# Substitutions in a minibinder against a Planctomycetia sigma-70 factor

The binder covers a largely helical surface of the DNA-directed RNA polymerase sigma-70 factor from Planctomycetia, where leucines and alanines lie among several arginines. The binder itself is a helical miniprotein of 68 residues. All structures and effects described here are computed, and none rests on a binding measurement.

Target sequence: MATEDQKRIEEFRGYLHALARLQLSARPWLAGKLDSSDLVQKTFVRAYEHCEQYRGGSDAELAGWLRQILNRVLANELRHWGQARRNVGAEQSLEQELDASGYRLDQMLQADQTSVSQRVQRGERAERLAEAIECLPEEQRVVVLARHCRGLGLQEIAEETGRTAASVAGLLRRGLATLREQLGEELS

Starting binder sequence: DDFDDDFDDDFDDDYKDKIEVVRWYRSRGEELERRRENGTLKEDDQPDVEFIEDVKENLDLFQDALNQ

Predicted starting complex, target first:
């Protein structure tokens, strides 16, 4: 039987699923190896095991706590697939990187927060943003996520993608414009 | 200059991207600066604000388009 704490956590499912989708989309070399729904399910299993420890926190604190669990689940999966560097401090560096990208995505997903009663609507909006990004042409999607999830600058993206910095800037402009148009229409 | 095939392939794509970014930078940048000075920036403006800073940090890449 779900407790009241478990029911409250469940209302964040759409938000967590959007985060998981974008974290994986930002790392296209993981395509076909990890599944966002599995990451969310594992996150909830861990959250339910520990939810009594979190009793009494605000929605923002709860969302942050759930995001940290998701990031740890993702870090474990990345280590399984050999994507993390195996050197001194590698585990701390990976969690720090995922925390930073999770924070950037959280800020991007919070574009219109009006009340507590809109947790499910926030999740639905977050899923729509994730879907819109996934529907971008691949070249635009890679650049948008490298900039706004992974925090890379234009030159770093250019080096990583083998493009000129001018091309990266053009792709970013077009991707952001498409997202603005699609999300404005959906928010109406 | 009419038939430099190696030059045309890369130059057209890069220069077109630079021109479009500079055009956007000039028009959108002015609007966002007004919103910042007036205290009317929206949360939805933040990705564009960050992109404006990206262009500023890389002005050398856009110099030939800025001279247009």
């Amino acid at each position: 039987m779900a407790t009241e704490d478990q029911k409250r956590i469940e209302e964040f499912r759409g938000y967590l699923h959007a985060l998981a989708r974008l974290q994986l989309s930002a790392r296209p070399w993981l395509a076909g190896k990890l599944d966002s729904s599995d990451l969310v399910q594992k996150t909830f299993v861990r959250a339910y095991e520990h939810c009594e420890q979190y009793r009494g926190g605000s929605d923002a604190e709860l969302a942050g706590w759930l995001r940290q669990i998701l990031n740890r689940v993702l870090a474990n999966e990345l280590r399984h697939w050999g994507q993390a560097r195996r050197n001194v401090g590698a585990e701390q560096s990976l969690e720090q990187e995922l925390d930073a990208s999770g924070y950037r995505l959280d800020q991007m997903l919070q574009a219109d927060q009006t009340s507590v009663s809109q947790r499910v609507q926030r999740g639905e909006r977050a899923e729509r943003l994730a879907e819109a990004i996934e529907c971008l042409p691949e070249e635009q999607r890679v650049v948008v996520l490298a900039r706004h999830c992974r925090g890379l600058g234009l030159q770093e993206i250019a080096e990583e993608t083998g493009r000129t910095a001018a091309s990266v800037a053009g792709l970013l402009r077009r991707g952001l414009a498409t997202l603005r148009e699609q999300l404005g229409e959906e928010l109406s | 200059d009419d038939f430099d095939d190696d030059f045309d392939d890369d130059f057209d794509d890069d220069y077109k991207d630079k021109i479009e970014v500079v055009r956007w930078y000039r028009s959108r940048g002015e609007e966002l600066e007004r919103r910042r000075e007036n205290g009317t920036l929206k949360e939805d403006d933040q990705p564009d604000v960050e992109f404006i800073e990206d262009v500023k940090e890389n002005l050398d890449l856009f110099q030939d388009a800025l001279n247009q």

In the starting model, binder helix 1 runs along the target from Thr164 to Arg174. Helix 2 sets Phe51 against target Ala169, Leu172, Arg173 and Leu176, while helix 3 meets target Ala165 and Ala169. Each mutant is built from, and compared with, the current lead, meaning the best design up to that point. All substitutions are in the binder.

(1) Per the model, binding after p.Pro47Met moves sharply upward relative to the starting design. Pro47, in helix 2, rests against target Leu176 alone, whereas methionine keeps that contact and also reaches target Met108 and His148. The longer, flexible, nonpolar side chain probably fills space that proline leaves open, and removing proline may also steady the helix. This mutant becomes the current lead.

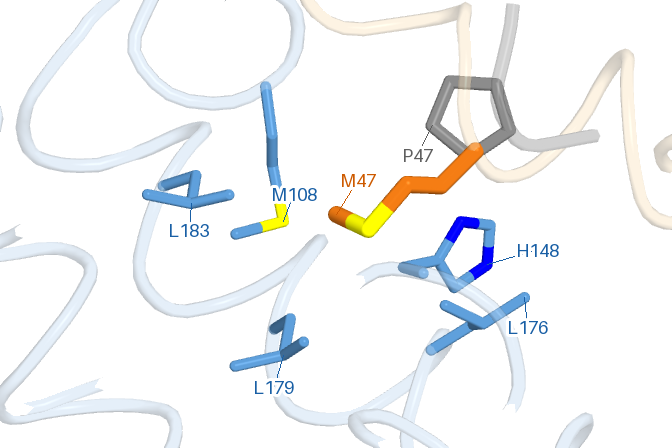
Close-up of p.Pro47Met, with the old side chain in gray, the new one in orange and target residues, including Met108, His148 and Leu176, in blue. Dashes in these pictures mark polar contacts in a single prediction; the discussion ignores those that don't recur across predictions.

(2) According to the model, p.Asp14Ser probably leaves recognition of the target about as it is. Asp14, in helix 1, hydrogen-bonds to target Thr164 and lies against both it and Ala166. Serine only grazes these two residues, while binder Asp17 gains a contact with target Ser167. Either the hydrogen bond contributes little or the new contact offsets its loss. The current lead is retained.

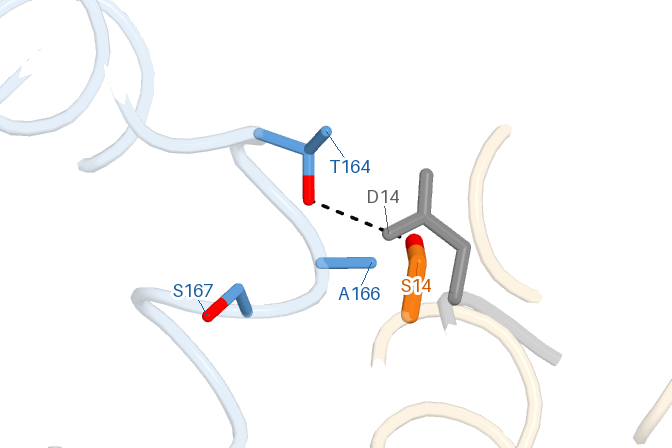
The p.Asp14Ser substitution beside target Thr164, Ala166 and Ser167.

(3) Should p.Asp17Tyr/p.Asp54Gln be made, recognition of the target is predicted to deteriorate severely. In the current lead, Asp17 of helix 1 touches target Gly170 and forms a salt bridge with Arg174, and Asp54 of helix 2 touches target Leu154 and pairs with Arg147. The mutant cannot be placed reliably on the target, so its contacts are unknown. Removal of two charge pairs is a plausible cause, but the two substitutions cannot be judged separately. Neither is kept.

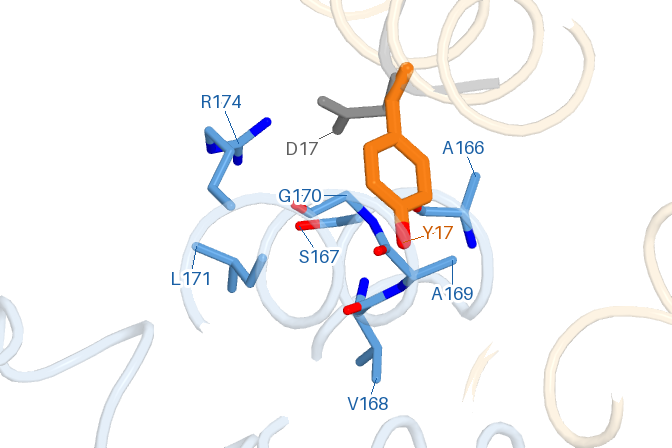
The p.Asp17Tyr substitution, laid onto the earlier design's pose, near target Ser167, Gly170 and Arg174.

(4) The computed interface for p.Asp48Glu is much worse than that of the current lead. Asp48, in helix 2, forms a salt bridge with target Arg180, and with glutamate the model finds no dependable arrangement of the complex. Since the charge is unchanged, the extra methylene group may fit poorly among the neighbors it has in this design, though no contacts are available to confirm this. The current lead keeps Asp48.

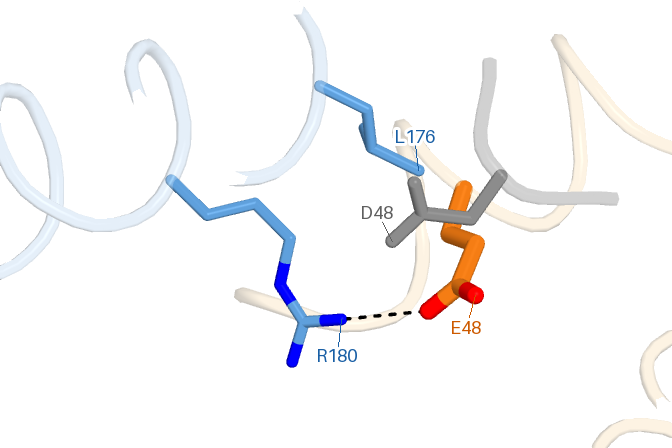
The p.Asp48Glu substitution with target Leu176 and Arg180.

(5) Carrying p.Leu61Glu, the binder is expected to attach to the target far less firmly. Leu61, in helix 3, covers target Ala165 and Ala166, but glutamate leaves both and only brushes target Gln155. Elsewhere, binder Asp14 loses target Ala166, binder Asp17 gains target Ala166 and Ser167, and binder Glu43 pairs with target Arg125. Two alanines offer a carboxylate little in return for shedding water, which probably contributes to the decline. The mutant is set aside.

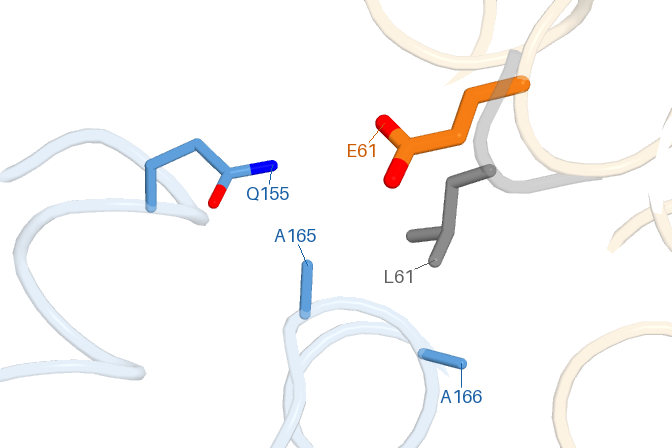
The p.Leu61Glu substitution near target Gln155, Ala165 and Ala166.

(6) Modelled binding after p.Phe51Glu falls far below that of the current lead. Phe51, in helix 2, nestles among target Ala169, Leu172, Arg173 and Leu176, and the mutant yields no trustworthy binding geometry. The likely reason is that a smaller, charged group cannot replace an aromatic ring on this mostly nonpolar patch, even with an arginine nearby. Phe51 stays.

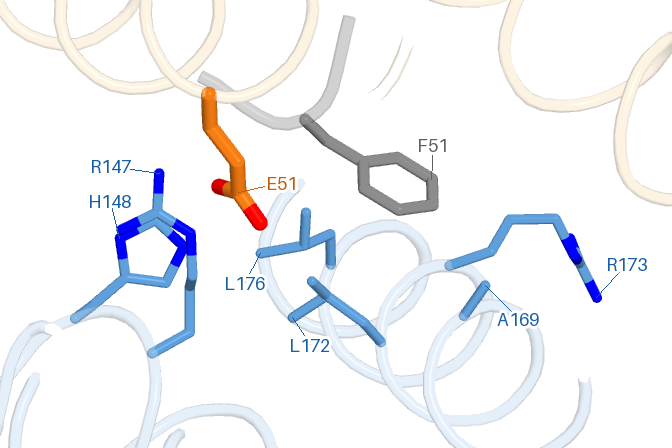
The p.Phe51Glu substitution, superposed on the earlier design's pose, among target Ala169, Leu172, Arg173 and Leu176.

(7) Per the model, p.Glu20Met probably leaves recognition of the target intact. Glu20, in helix 1, forms salt bridges with target Arg173 and Arg174. Methionine gives these up and lies along Arg173, while binder Glu43 gains a salt bridge with target Arg125. The gains and losses appear to balance, suggesting that a charge at position 20 is dispensable. With no clear advantage, the substitution is not carried forward.

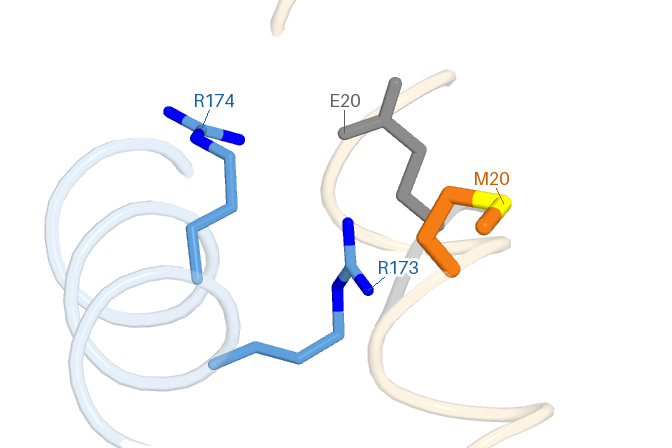
The p.Glu20Met substitution beside target Arg173 and Arg174.

(8) Should p.Asp44Ser/p.Asp54Tyr be introduced, predicted recognition deteriorates greatly. Both positions lie in helix 2, where Asp44 has a backbone hydrogen bond with target Arg180, and Asp54 contacts target Leu154 and pairs with Arg147. The model does not settle on a placement for the mutant. As in mutant 3, a large decline accompanies the loss of Asp54, which hints that its salt bridge matters, but neither mutant isolates that position. Both substitutions are dropped.

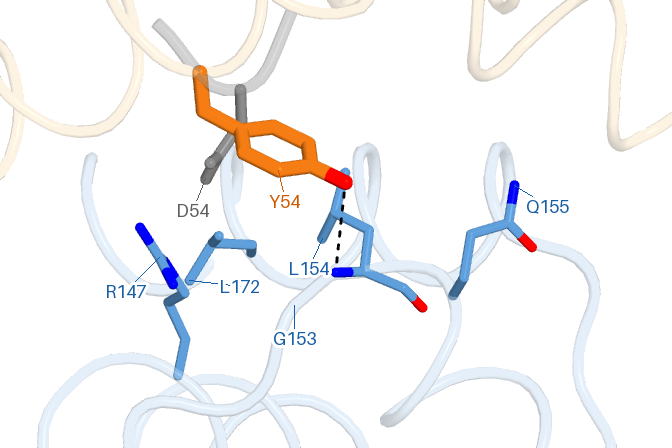
The p.Asp54Tyr substitution near target Arg147, Leu154 and Leu172.

(9) For p.Val21Trp, the predicted interface is far poorer than that of the current lead. Val21, in helix 1, sits against target Ala169 and Arg173, whereas the position of the mutant on the target is uncertain. The helices seem to approach too closely here to admit an indole ring, so added hydrophobic bulk may simply hold them apart. Valine is retained.

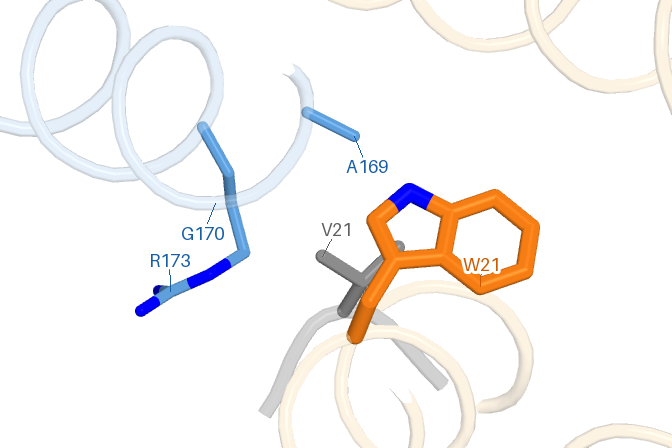
The p.Val21Trp substitution facing target Ala169, Gly170 and Arg173.

(10) Carrying p.Glu43Leu, the binder is predicted to attach with about equal firmness. Glu43, in helix 2, makes only glancing contact with target Gln110, while leucine settles against target Leu109, Arg125 and Leu129. A nonpolar side chain suits those leucines chemically, yet the added contacts bring no evident net gain in this design. The current lead is unchanged.

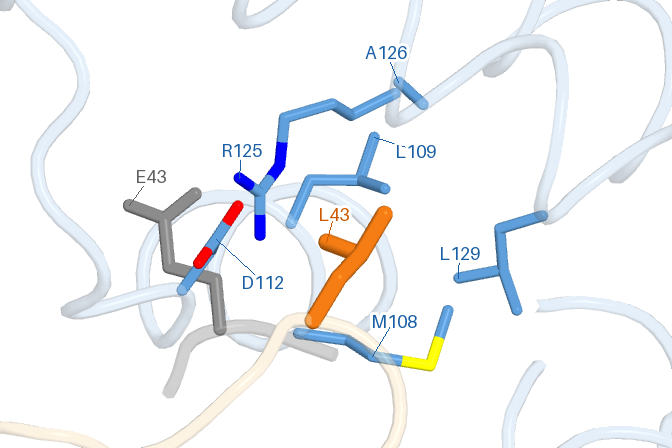
The p.Glu43Leu substitution, with the old binder laid onto the new pose, near target Leu109, Arg125 and Leu129.

(11) Per the model, binding after p.Asn58Glu moves steeply downward. Asn58, in a binder loop, skims target Leu154 and Gln155. Glutamate leans on Leu154 and forms a salt bridge with target Arg147, but the binder as a whole now sits differently. One possibility is that the new acid competes with binder Asp54 for Arg147, so that a locally attractive pair disturbs the wider fit. The mutant is discarded.

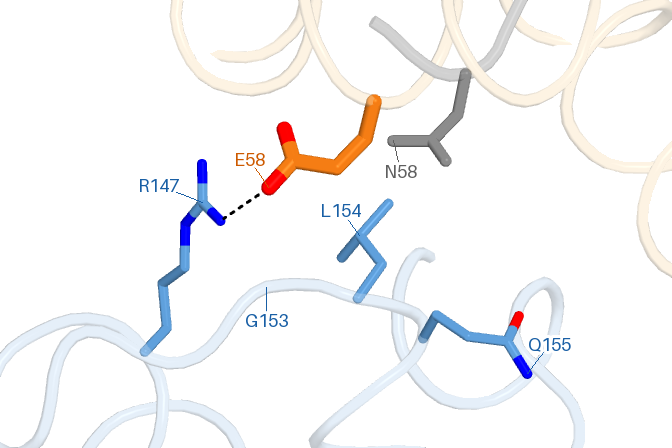
The p.Asn58Glu substitution with target Arg147, Leu154 and Gln155.

(12) In the model, p.Leu61Phe strongly impairs recognition of the target. Phenylalanine in helix 3 covers target Ala165 and Ala166 just as leucine does, and binder Asp17 gains a contact with Ala166, so the contacts do not explain the loss. Together with mutant 5, the result suggests that this site depends on side-chain shape as well as nonpolar character. Leu61 stays.

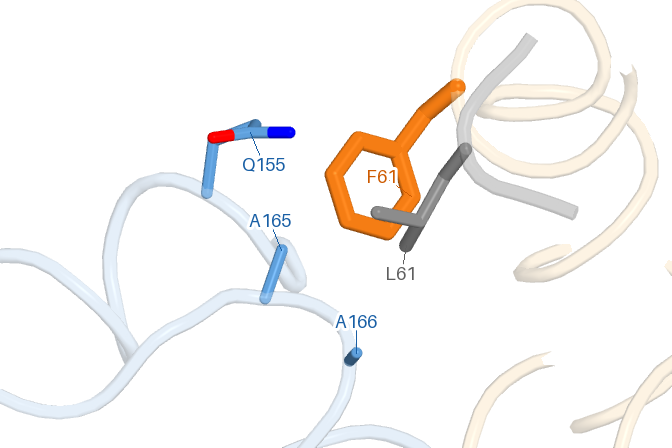
The p.Leu61Phe substitution beside target Gln155, Ala165 and Ala166.

(13) Should p.Asp17Glu/p.Asp48Glu be made, recognition is expected to deteriorate sharply. The two aspartates pair with target Arg174 and Arg180, respectively, and although both charges are preserved, no reliable complex emerges. Because p.Asp48Glu alone causes a large decline in this same background, the result says little about glutamate at position 17. The current lead stands.

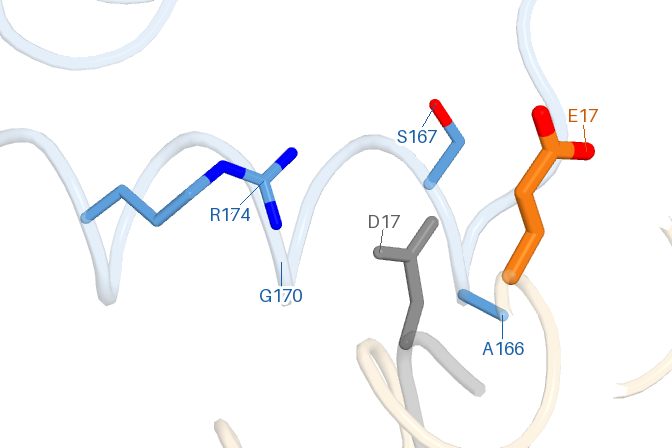
The p.Asp17Glu substitution, overlaid on the earlier design's pose, near target Ser167, Gly170 and Arg174.

(14) The computed interface for p.Asp44Ile is better than that of the current lead. Asp44, in helix 2, engages target Arg180 through a backbone hydrogen bond, whereas isoleucine presses against that residue. Arginine has an aliphatic stem beneath its charged tip, and nonpolar packing there may account for the gain. The improvement comes despite binder Arg35 moving close to the similarly charged target Arg180. This mutant, with Ile44 and Met47, becomes the current lead.

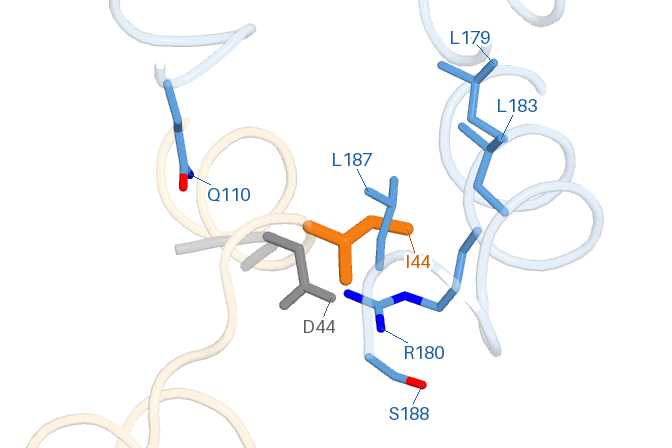
The p.Asp44Ile substitution among target Leu179, Arg180, Leu183 and Leu187.

(15) Carrying p.Glu43Leu/p.Asp48Glu, the binder is predicted to attach more firmly. In the current lead, Glu43 rests on target Gln110 and shares a backbone hydrogen bond with it. Leucine instead contacts target Leu109 and Leu129, and its backbone hydrogen-bonds to that of target Leu187. Glu48 preserves the salt bridge with target Arg180. In addition, binder Lys42 meets target Leu187, binder Ile44 reaches target Leu183, and binder Glu50 pairs with target Arg104. Neither substitution helps alone in the earlier background (mutants 4 and 10), so the benefit presumably depends on their combination, on Ile44, or on both. Both are carried forward in the new current lead.

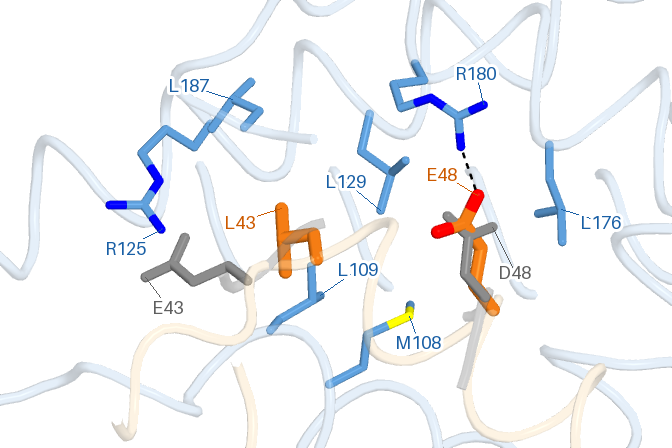
The p.Glu43Leu/p.Asp48Glu substitutions with target Leu109, Leu129, Arg180 and Leu187.

(16) Modelled binding after p.Arg35Lys/p.Glu48Asp moves downward relative to the current lead. Arg35, in helix 1, lightly touches target Ser188, while lysine holds no consistent contact. Aspartate at position 48 still pairs with target Arg180, and binder Val21 gains target Arg173, but the contacts that Lys42, Ile44 and Glu50 acquire in mutant 15 disappear. Their loss may explain the decline, though it cannot be assigned to either substitution. Neither is adopted.

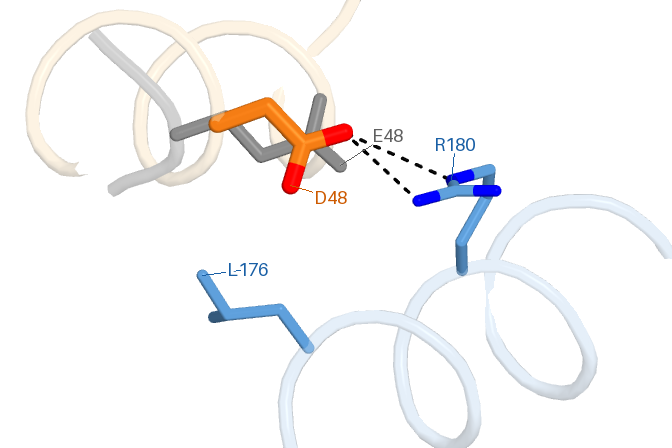
The p.Glu48Asp substitution with target Leu176 and Arg180.

(17) Per the model, p.Arg35Ser greatly impairs recognition of the target. The marginal contact between Arg35 and target Ser188 is lost, serine finds no stable partner, and binder Val21 again gains target Arg173. These small changes do not account for so large an effect. Arginine may support the binder's own structure, which would also be consistent with mutant 16. Arg35 is retained.

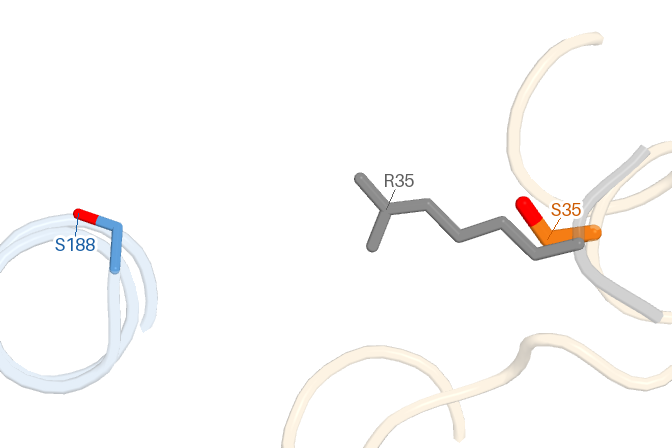
The p.Arg35Ser substitution near target Ser188.

The best design overall is mutant 15, which differs from the start by p.Glu43Leu/p.Asp44Ile/p.Pro47Met/p.Asp48Glu, all in helix 2. Its predicted binding is far better than that of the starting design, and its interface is modelled with confidence.

Final binder sequence: DDFDDDFDDDFDDDYKDKIEVVRWYRSRGEELERRRENGTLKLIDQMEVEFIEDVKENLDLFQDALNQ

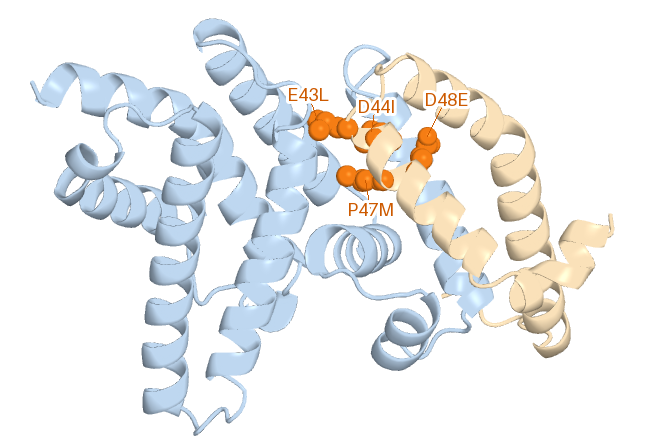
The whole final complex, with the target in pale blue, the binder in pale orange and the side chains that differ from the start as orange spheres.

Against this target, the predictions favor a binder whose helix 2 presents an extended nonpolar face. Aromatic Phe51 occupies the patch around target Leu172 and Leu176, and the long, flexible Met47, which gives the largest predicted gain, spans target Met108, Leu129, His148 and Leu176. Branched Ile44 continues this face toward target Leu179, Arg180 and Leu183. Leu43 extends it to target Leu109 and Leu129, although it shows a benefit only alongside Ile44 and Glu48. Opposite the target's alanines, the predictions prefer aliphatic side chains of modest size, namely Val21 and Leu61.

Around this core, the favored design matches acids to target arginines: Asp17 to Arg174, Asp54 to Arg147, Glu48 to Arg180 and Glu50 to Arg104. Support for the two aspartates comes only from double mutants, and the preferred length of the acid at position 48 appears to depend on its neighbors. Binder positions 14 and 20 are more permissive, accepting serine and methionine, respectively, whereas Arg35 is best kept despite its slight contact. The predictions disfavor an acid at position 51, 58 or 61, a bulky aromatic ring at position 21 or 61, and a new salt bridge that comes at the cost of shifting the whole binder.